The target is a bacterial protein annotated as "tyrosine specific protein phosphatases domain-containing protein".

Target sequence: MSEKNYHALIKDRIFIGGADDVHDVMKNEKVDVIFDLRAEAPEEASDYNRIHSPIVDDEERQEEAIKKAINEVVNAYNEGKKIYFHCMGGSNRTGTVAVGTLLDLGQANTIDAAEEIAKSARPKINVKPEMKEALKNIYPNA

Starting nanobody, numbered sequentially along the chain: DVQLQASGGGSVQAGGSLRLSCVASQNISSFAFLGWYRQVPGSQRERVALILILQENYAGSVEGRFTISRDNAKNSIYLQMNNLKPEDSAVYYCRALDRNDYWGQGTQVTVSS

Folding the sequences together gives this model.
């Protein structure tokens, strides 16, 4: 039995993982759209339905980038689309957007609870302190 | 504060069933994260099953055999464990997570081959 290296954040609707898992998720889950969160990836270079939503390392612009990525994922979810989003390893940037998505959709009340949900789906999820600060600014009641 | 009291553990032969209960001291109907974990001596606690708002989540090793449920009127969380195996032997802990992280005291499950 082959082991999947991507995971369902929301069953049958939102999948998360790393850059190396894109082919497997397309093959197995028939996703409608893929969000690439890597700032290091080129803007164009895709033979699949890819949206480049880079999470930049620039502290001044990072919060805005995170908010934009969350909004794009939430909009796609609300349109009924099946989604994959990823960074390189599927841990920090992926975890950040996963937490924000869960908060925005009302699936968790706090950042800590949302991260535990994300970790239950994908154990590699690890939202770093600077990303949590950005999330607190975007969702101040979380 | 919320206090969680776990019960329902015991000894059973492989293939048997047990039902675990966890009673909360306060209303838990609004909690978005409720679950059961288990721990074998010398190991970390591991997730068994969660109740989330849109979905339930199961560890692969128990999927199809265990069912998590809740009864909000009784402030209780349950774990129905069917077709038990010796590797299911552990102390089982319930958990409720919101702004604070609440854990039950644990209940021992022992499955003999």
């Amino acid at each position: 039995m082959s082991e999947k290296n991507y995971h369902a954040l929301i069953k049958d609707r939102i999948f998360i993982g790393g850059a190396d898992d894109v082919h497997d998720v397309m093959k197995n889950e028939k996703v409608d759209v893929i969000f690439d969160l890597r700032a290091e990836a080129p803007e164009e270079a895709s033979d699949y339905n890819r949206i480049h939503s880079p999470i930049v390392d620039d502290e001044e612009r990072q919060e805005e980038a995170i908010k934009k990525a969350i909004n794009e994922v939430v909009n796609a979810y609300n349109e009924g689309k099946k989604i994959y989003f990823h960074c390189m390893g599927g841990s920090n940037r992926t975890g950040t957007v996963a937490v924000g998505t869960l908060l925005d959709l009302g699936q968790a009340n706090t950042i800590d609870a949302a991260e535990e949900i994300a970790k239950s789906a994908r154990p590699k999820i690890n939202v770093k302190p600077e990303m949590k600060e950005a999330l607190k600014n975007i969702y101040p009641n979380a | 504060d919320v206090q969680l009291q776990a019960s329902g553990g015991g000894s059973v032969q492989a293939g048997g069933s047990l039902r675990l209960s966890c009673v909360a001291s306060q209303n838990i109907s609004s909690f978005a994260f409720l679950g059961w974990y288990r721990q074998v001596p010398g190991s970390q606690r591991e997730r068994v099953a969660l109740i989330l708002i849109l979905q339930e989540n199961y560890a692969g090793s128990v999927e199809g055999r265990f069912t998590i449920s809740r009864d909000n009127a009784k402030n209780s969380i349950y774990l129905q464990m069917n077709n038990l195996k010796p590797e299911d032997s552990a102390v089982y802990y319930c958990r409720a997570l919101d702004r604070n992280d609440y854990w039950g005291q644990g209940t021992q499950v022992t499955v003999s081959s």

All structures and binding outcomes here are computed predictions, not experimental measurements.

## Mutant 1: L50Y+L52W+D98Y

In the starting nanobody, our initial reference, CDR2 residue L52 packs against target I117 and L50 grazes target S120. D98 in CDR3 brushes target N109 and T110. This variant is predicted to bind far more weakly than the reference, with no reliable placement on the target. The added aromatic bulk may crowd the interface, though no single substitution can be blamed.

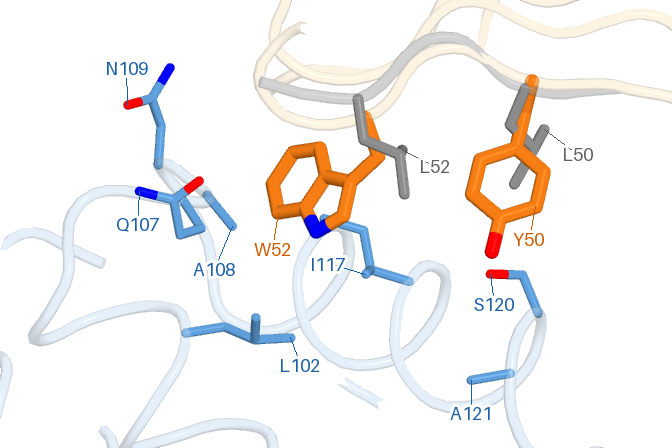
L52W and L50Y overlaid on the reference pose near target Q107, I117 and S120, with old side chains gray, new ones orange and target residues blue. Dashes in these pictures mark polar contacts in a single prediction; the description keeps to bonds found in a majority of the models.

## Mutant 2: Q55L+R95S+D98E

Q55 in CDR2 hydrogen-bonds to the backbone of target L9 and K11. In CDR3, R95 forms a salt bridge with target E116, while D98 makes only light contact. Relative to the reference, these substitutions sharply lower predicted affinity, and the binding mode becomes uncertain. Leucine cannot supply the hydrogen bonds, nor serine the charge, so either loss could be responsible.

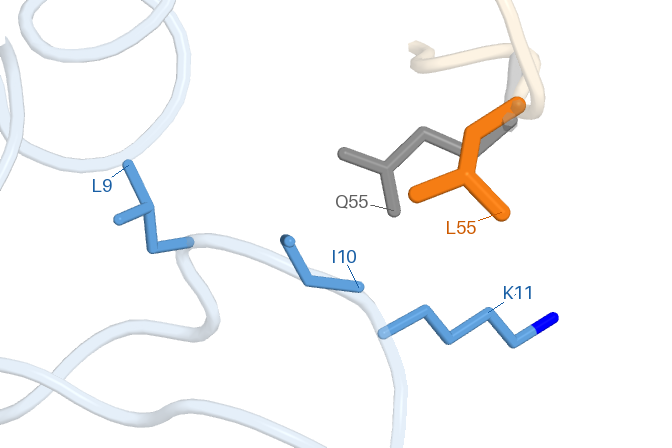
Q55L overlaid on the reference pose beside target L9, I10 and K11.

## Mutant 3: L52I+L54K+N57Y

All three sit in CDR2: L52 rests on target I117, L54 on target Q107, and N57 just reaches target S120. The modelled complex appears much less stable than the reference and has no dependable geometry. A new branch point, a charge and a ring arrive in one short loop, and their effects cannot be separated.

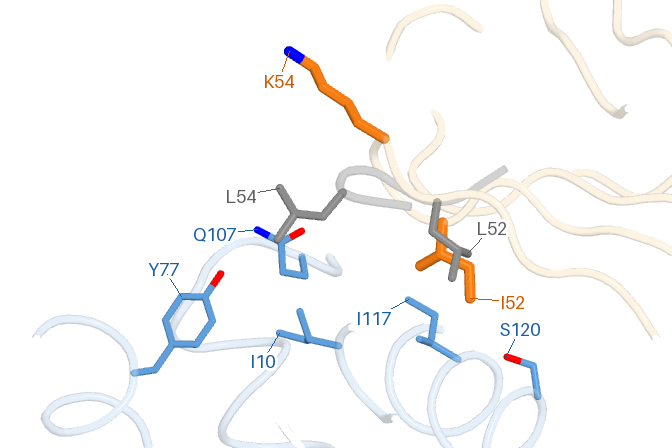
L52I and L54K overlaid on the reference pose near target I10, Q107 and I117.

## Mutant 4: Q55L

Here the only change is to the glutamine that engages the backbone of target L9 and K11. The variant performs far worse than the reference in the prediction, and cannot be placed with confidence. Leucine is similar in size but has no amide, so I infer that these hydrogen bonds help anchor CDR2. This substitution alone would suffice to explain mutant 2.

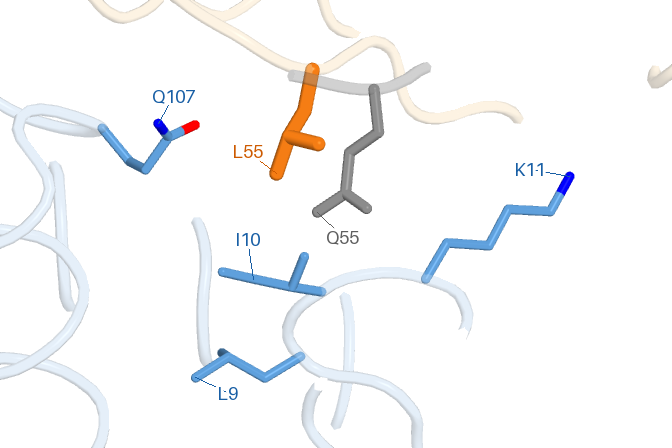
Q55L beside target L9, I10, K11 and Q107.

## Mutant 5: R95Q

The nanobody's R95 pairs with E116 on a target helix. The glutamine variant is predicted to be a much weaker binder than the reference, with no well-defined pose. Glutamine is still polar but shorter and neutral, which suggests that this site needs arginine's charge, its reach, or both.

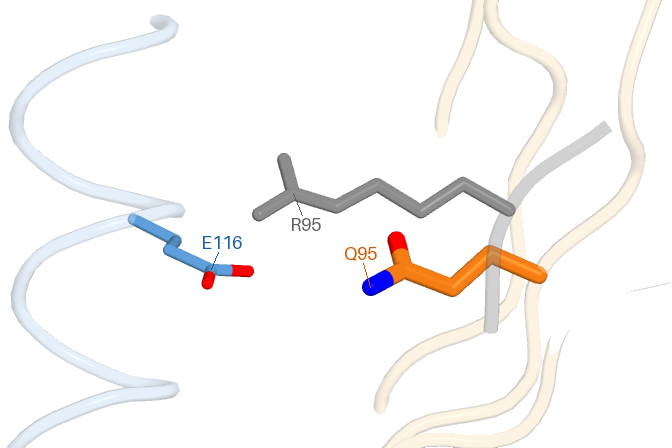
R95Q next to target E116.

## Mutant 6: R99Y

R99 in CDR3 lies against target T110 and hydrogen-bonds to the backbone of target N141. With the reference as baseline, R99Y raises predicted affinity, and it is carried forward.

Tyrosine keeps the T110 contact and gives up the hydrogen bond. In this model the neighboring D98 hydrogen-bonds to target N109 and, through its backbone, to T110. CDR3 may therefore seat better, although the contacts at 99 do not themselves explain the gain.

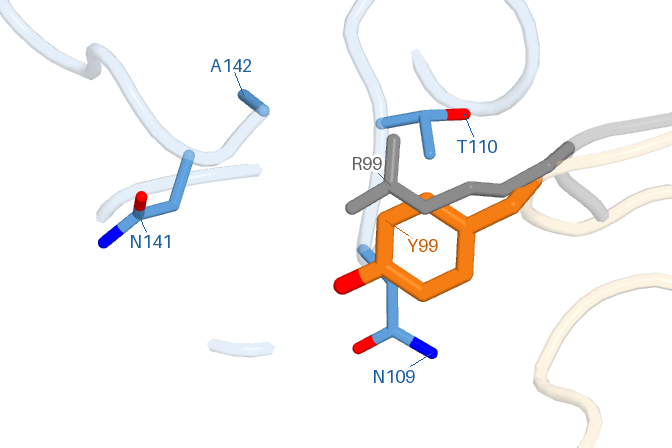
R99Y near target N109, T110 and N141.

## Mutant 7: A32L+L50H+Q55F

A32 in CDR1 skims target Q107 and A108, L50 skims target S120, and Q55 binds the target backbone at L9 and K11. The predicted complex appears far less stable than the reference, and its arrangement is unresolved. Phenylalanine, like leucine, lacks the amide at 55. That is a plausible cause, though the other substitutions may contribute.

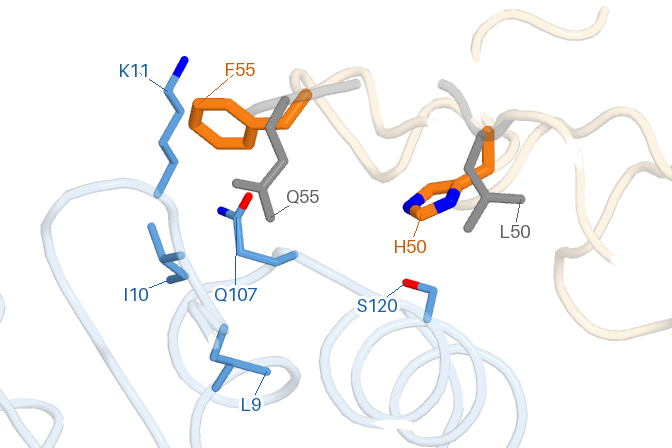
Q55F and L50H overlaid on the reference pose near target L9, K11 and S120.

## Mutant 8: L52W+D98E+Y99V

L52 contacts target I117, D98 hydrogen-bonds to target N109 and T110, and Y99 leans on T110. Against the target, this variant is predicted to perform much worse than the reference, and no trustworthy pose emerges. Tryptophan at 52 also featured in mutant 1, hinting at limited room, but lengthening D98 or losing the ring at 99 could matter too.

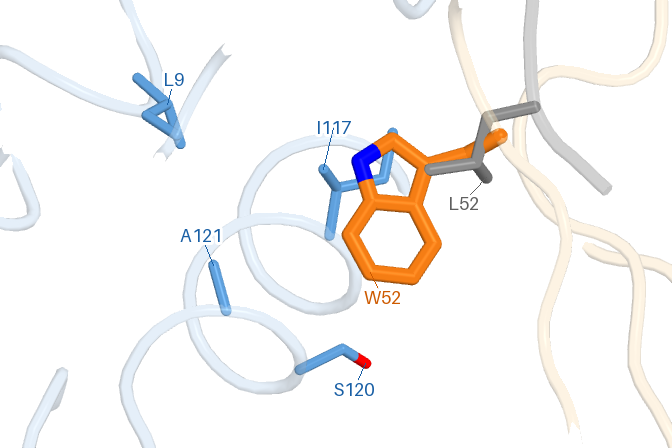
L52W among target L9, I117, S120 and A121.

## Mutant 9: I53P+L97F+Y99R

I53 in CDR2 packs against target Q107. In CDR3, L97 covers target A113 and E116, and Y99 touches target T110. This variant is a far weaker predicted binder than the reference, with an uncertain placement. Y99R undoes the earlier gain while proline constrains CDR2 and phenylalanine adds bulk, so the cause is ambiguous.

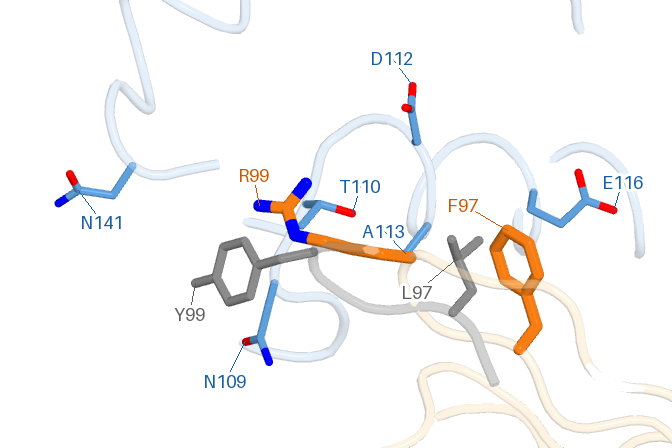
L97F and Y99R near target T110, A113, E116 and N141.

## Mutant 10: I53P

This isolates the substitution of I53, which rests on Q107 in a target loop. Compared with the reference, it lowers predicted affinity, though less severely than mutant 9.

Proline still contacts Q107, and the nanobody gains packing of L54 on target I10 and N57 on target S120. CDR2 seems to shift, but these added contacts do not account for the decline.

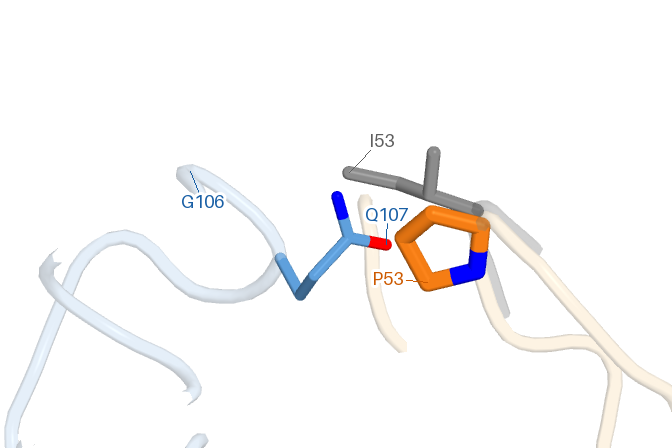
I53P beside target G106 and Q107.

## Mutant 11: I53L+R95A+Y99H

I53 and Y99 lie on target Q107 and T110 respectively, and R95 bridges to target E116. The computed complex appears much less stable than the reference and lacks a credible pose. Alanine cannot form the salt bridge, so given mutant 5, R95A is my main suspect, although it is not isolated here.

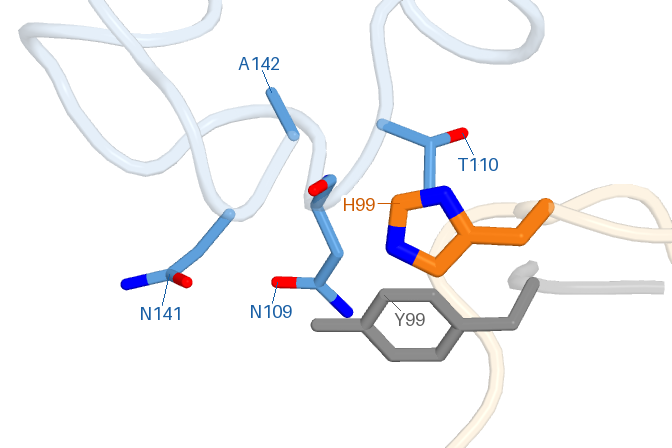
Y99H overlaid on the reference pose near target N109, T110 and N141.

## Mutant 12: L54F+N57S+Y99N

L54 meets target Q107, N57 lightly touches target S120 and A121, and Y99 meets target T110. The variant performs far worse than the reference in the model, which cannot settle on a binding mode. Extra bulk at 54 or reduced reach at 57 and 99 might be responsible, but the contacts do not tell us which.

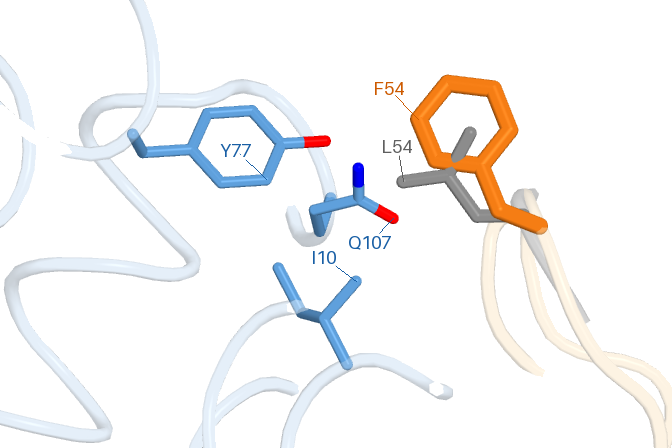
L54F near target I10, Y77 and Q107.

## Mutant 13: F33L+L52S+Y99R

F33 in CDR1 packs against target E116 and I117, L52 shares the I117 contact, and Y99 sits on target T110. This variant is predicted to bind more strongly than the reference, and it becomes the new reference with all three substitutions.

The smaller L33 and S52 keep their predecessors' partners. The restored R99 touches T110 and hydrogen-bonds to the backbone of target N109 and N141, while A32 now packs on target A108. Framework Y37 gains a hydrogen bond to target E116, and framework R47 trades a hydrogen bond to the backbone of target S120 for a salt bridge with E116.

Trimming 33 and 52 may let the target helix settle closer to the framework, though neither is tested alone. Evidently tyrosine at 99 is not required in this setting.

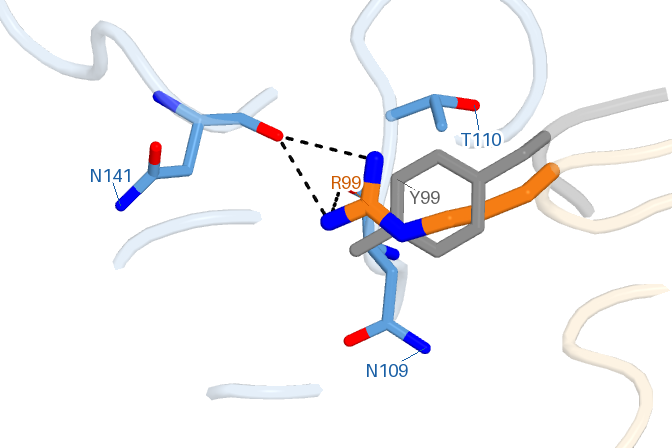
Y99R with target N109, T110 and N141.

## Mutant 14: L50K+R95K+R99K

L50 now packs against target S120, R95 pairs with target E116, and R99 binds the backbone of target N109 and N141. Taking the reference as baseline, the three lysines greatly reduce predicted affinity and leave the pose in doubt. Lysine preserves arginine's charge but not its broad hydrogen-bonding group, and at 50 it puts a charge into a packing site. Either could be costly.

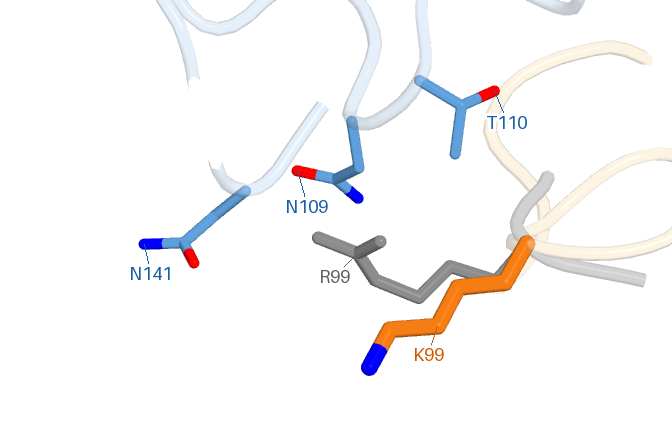
R99K overlaid on the reference pose near target N109, T110 and N141.

## Mutant 15: L50I+L97W+D98E

L50 rests on target S120, L97 on target A113 and E116, and D98 hydrogen-bonds to target N109. The modelled complex appears far less stable than the reference, without a reliable orientation. Tryptophan may be too large for this helix face. However, D98E has appeared only in combinations that fare badly, and L50I is not tested alone either.

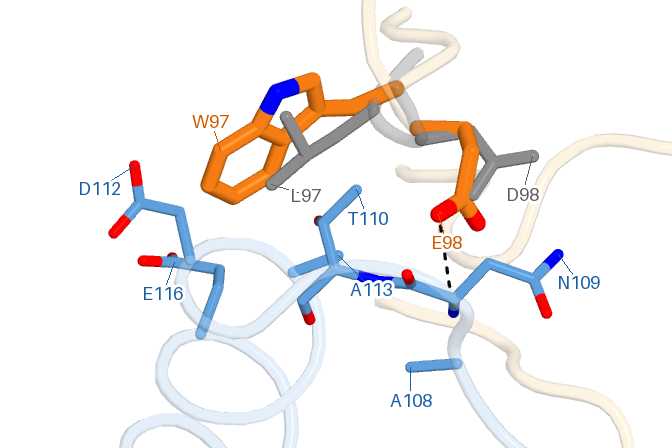
L97W and D98E near target N109, T110, A113 and E116.

## Mutant 16: I53P+N57R+L97F

I53 contacts target Q107, and L97 contacts target A113 and E116. N57 hydrogen-bonds to target S120 and packs against S120 and A121. Against the target, the variant is predicted to perform better than the reference, and all three substitutions are carried forward.

P53 and F97 retain the old partners. R57 keeps the S120 hydrogen bond and A121 contact, and also reaches the backbone of target A8 and L9. Nearby, the nanobody's L33 shifts from target E116 to A113, while R47 and L50 gain packing on E116 and lose it on target K119 and S120 respectively.

Arginine's reach, linking the target's helix and strand, is an attractive explanation, but no variant isolates it. I53P was unfavorable alone and accompanied L97F in mutant 9, so context seems to matter.

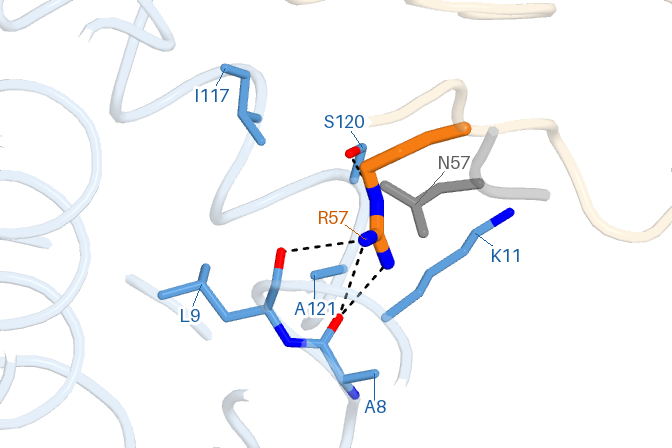
N57R near target A8, L9, S120 and A121.

## Mutant 17: F31I+P53E+D98N

F31 in CDR1 grazes target N109, P53 packs against target Q107, and D98 now only brushes target T110. This variant is about the same as the reference in predicted binding, and the reference stays.

I31 and N98 remain marginal contacts, and E53 loosens the contact with Q107. These positions probably contribute little in this pose, although opposing effects could cancel.

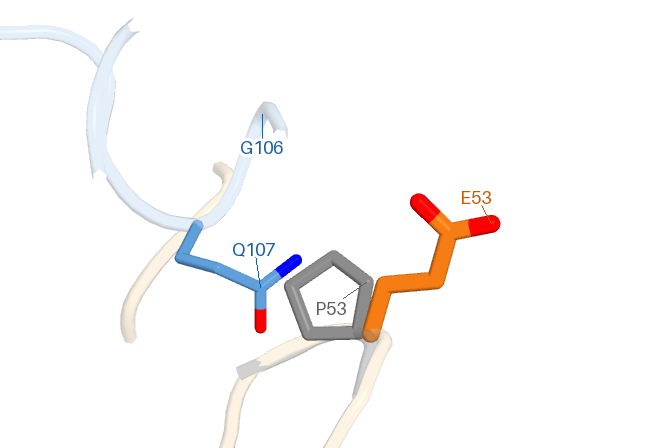
P53E beside target G106 and Q107.

## The final design

The best design is mutant 16, which differs from the start by F33L+L52S+I53P+N57R+L97F. It is predicted to bind far better than the starting nanobody, with a confidently modelled interface.

Final sequence: DVQLQASGGGSVQAGGSLRLSCVASQNISSFALLGWYRQVPGSQRERVALISPLQERYAGSVEGRFTISRDNAKNSIYLQMNNLKPEDSAVYYCRAFDRNDYWGQGTQVTVSS

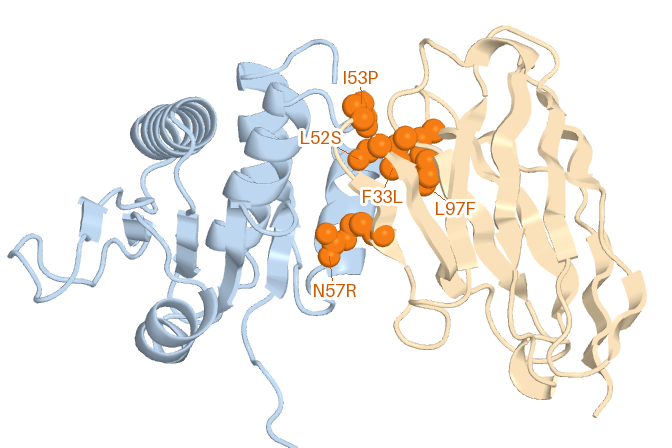
The final complex, with the target pale blue, the binder pale orange and the side chains that differ from the start as orange spheres.

The predictions favor a binder that surrounds target E116 with polar partners: salt bridges from R95 and R47, and a hydrogen bond from Y37. They also favor side chains that hydrogen-bond to the target backbone from A8 to K11, namely glutamine at binder position 55 and, in the best combination, arginine at 57, which also holds target S120. The nanobody's E56 backbone and framework E63 add a hydrogen bond and a salt bridge, respectively, to target K11.

On the helix face around target A113 and I117, the favored packing comes from moderately sized hydrophobic residues, L33, L50 and F97. The target's Q107 to N109 loop is met by small S52, by P53 and L54, and by A32. Binder positions 31, 53 and 98 appear to tolerate some change in the final setting, and the preference at 99 depends on its surroundings.

The clearest things to avoid are a hydrophobic residue at 55 and the loss of arginine at 95, each supported by a single substitution. The predictions also disfavor tryptophan at 52 or 97 and changes to L50 or L54, but that evidence comes only from combinations.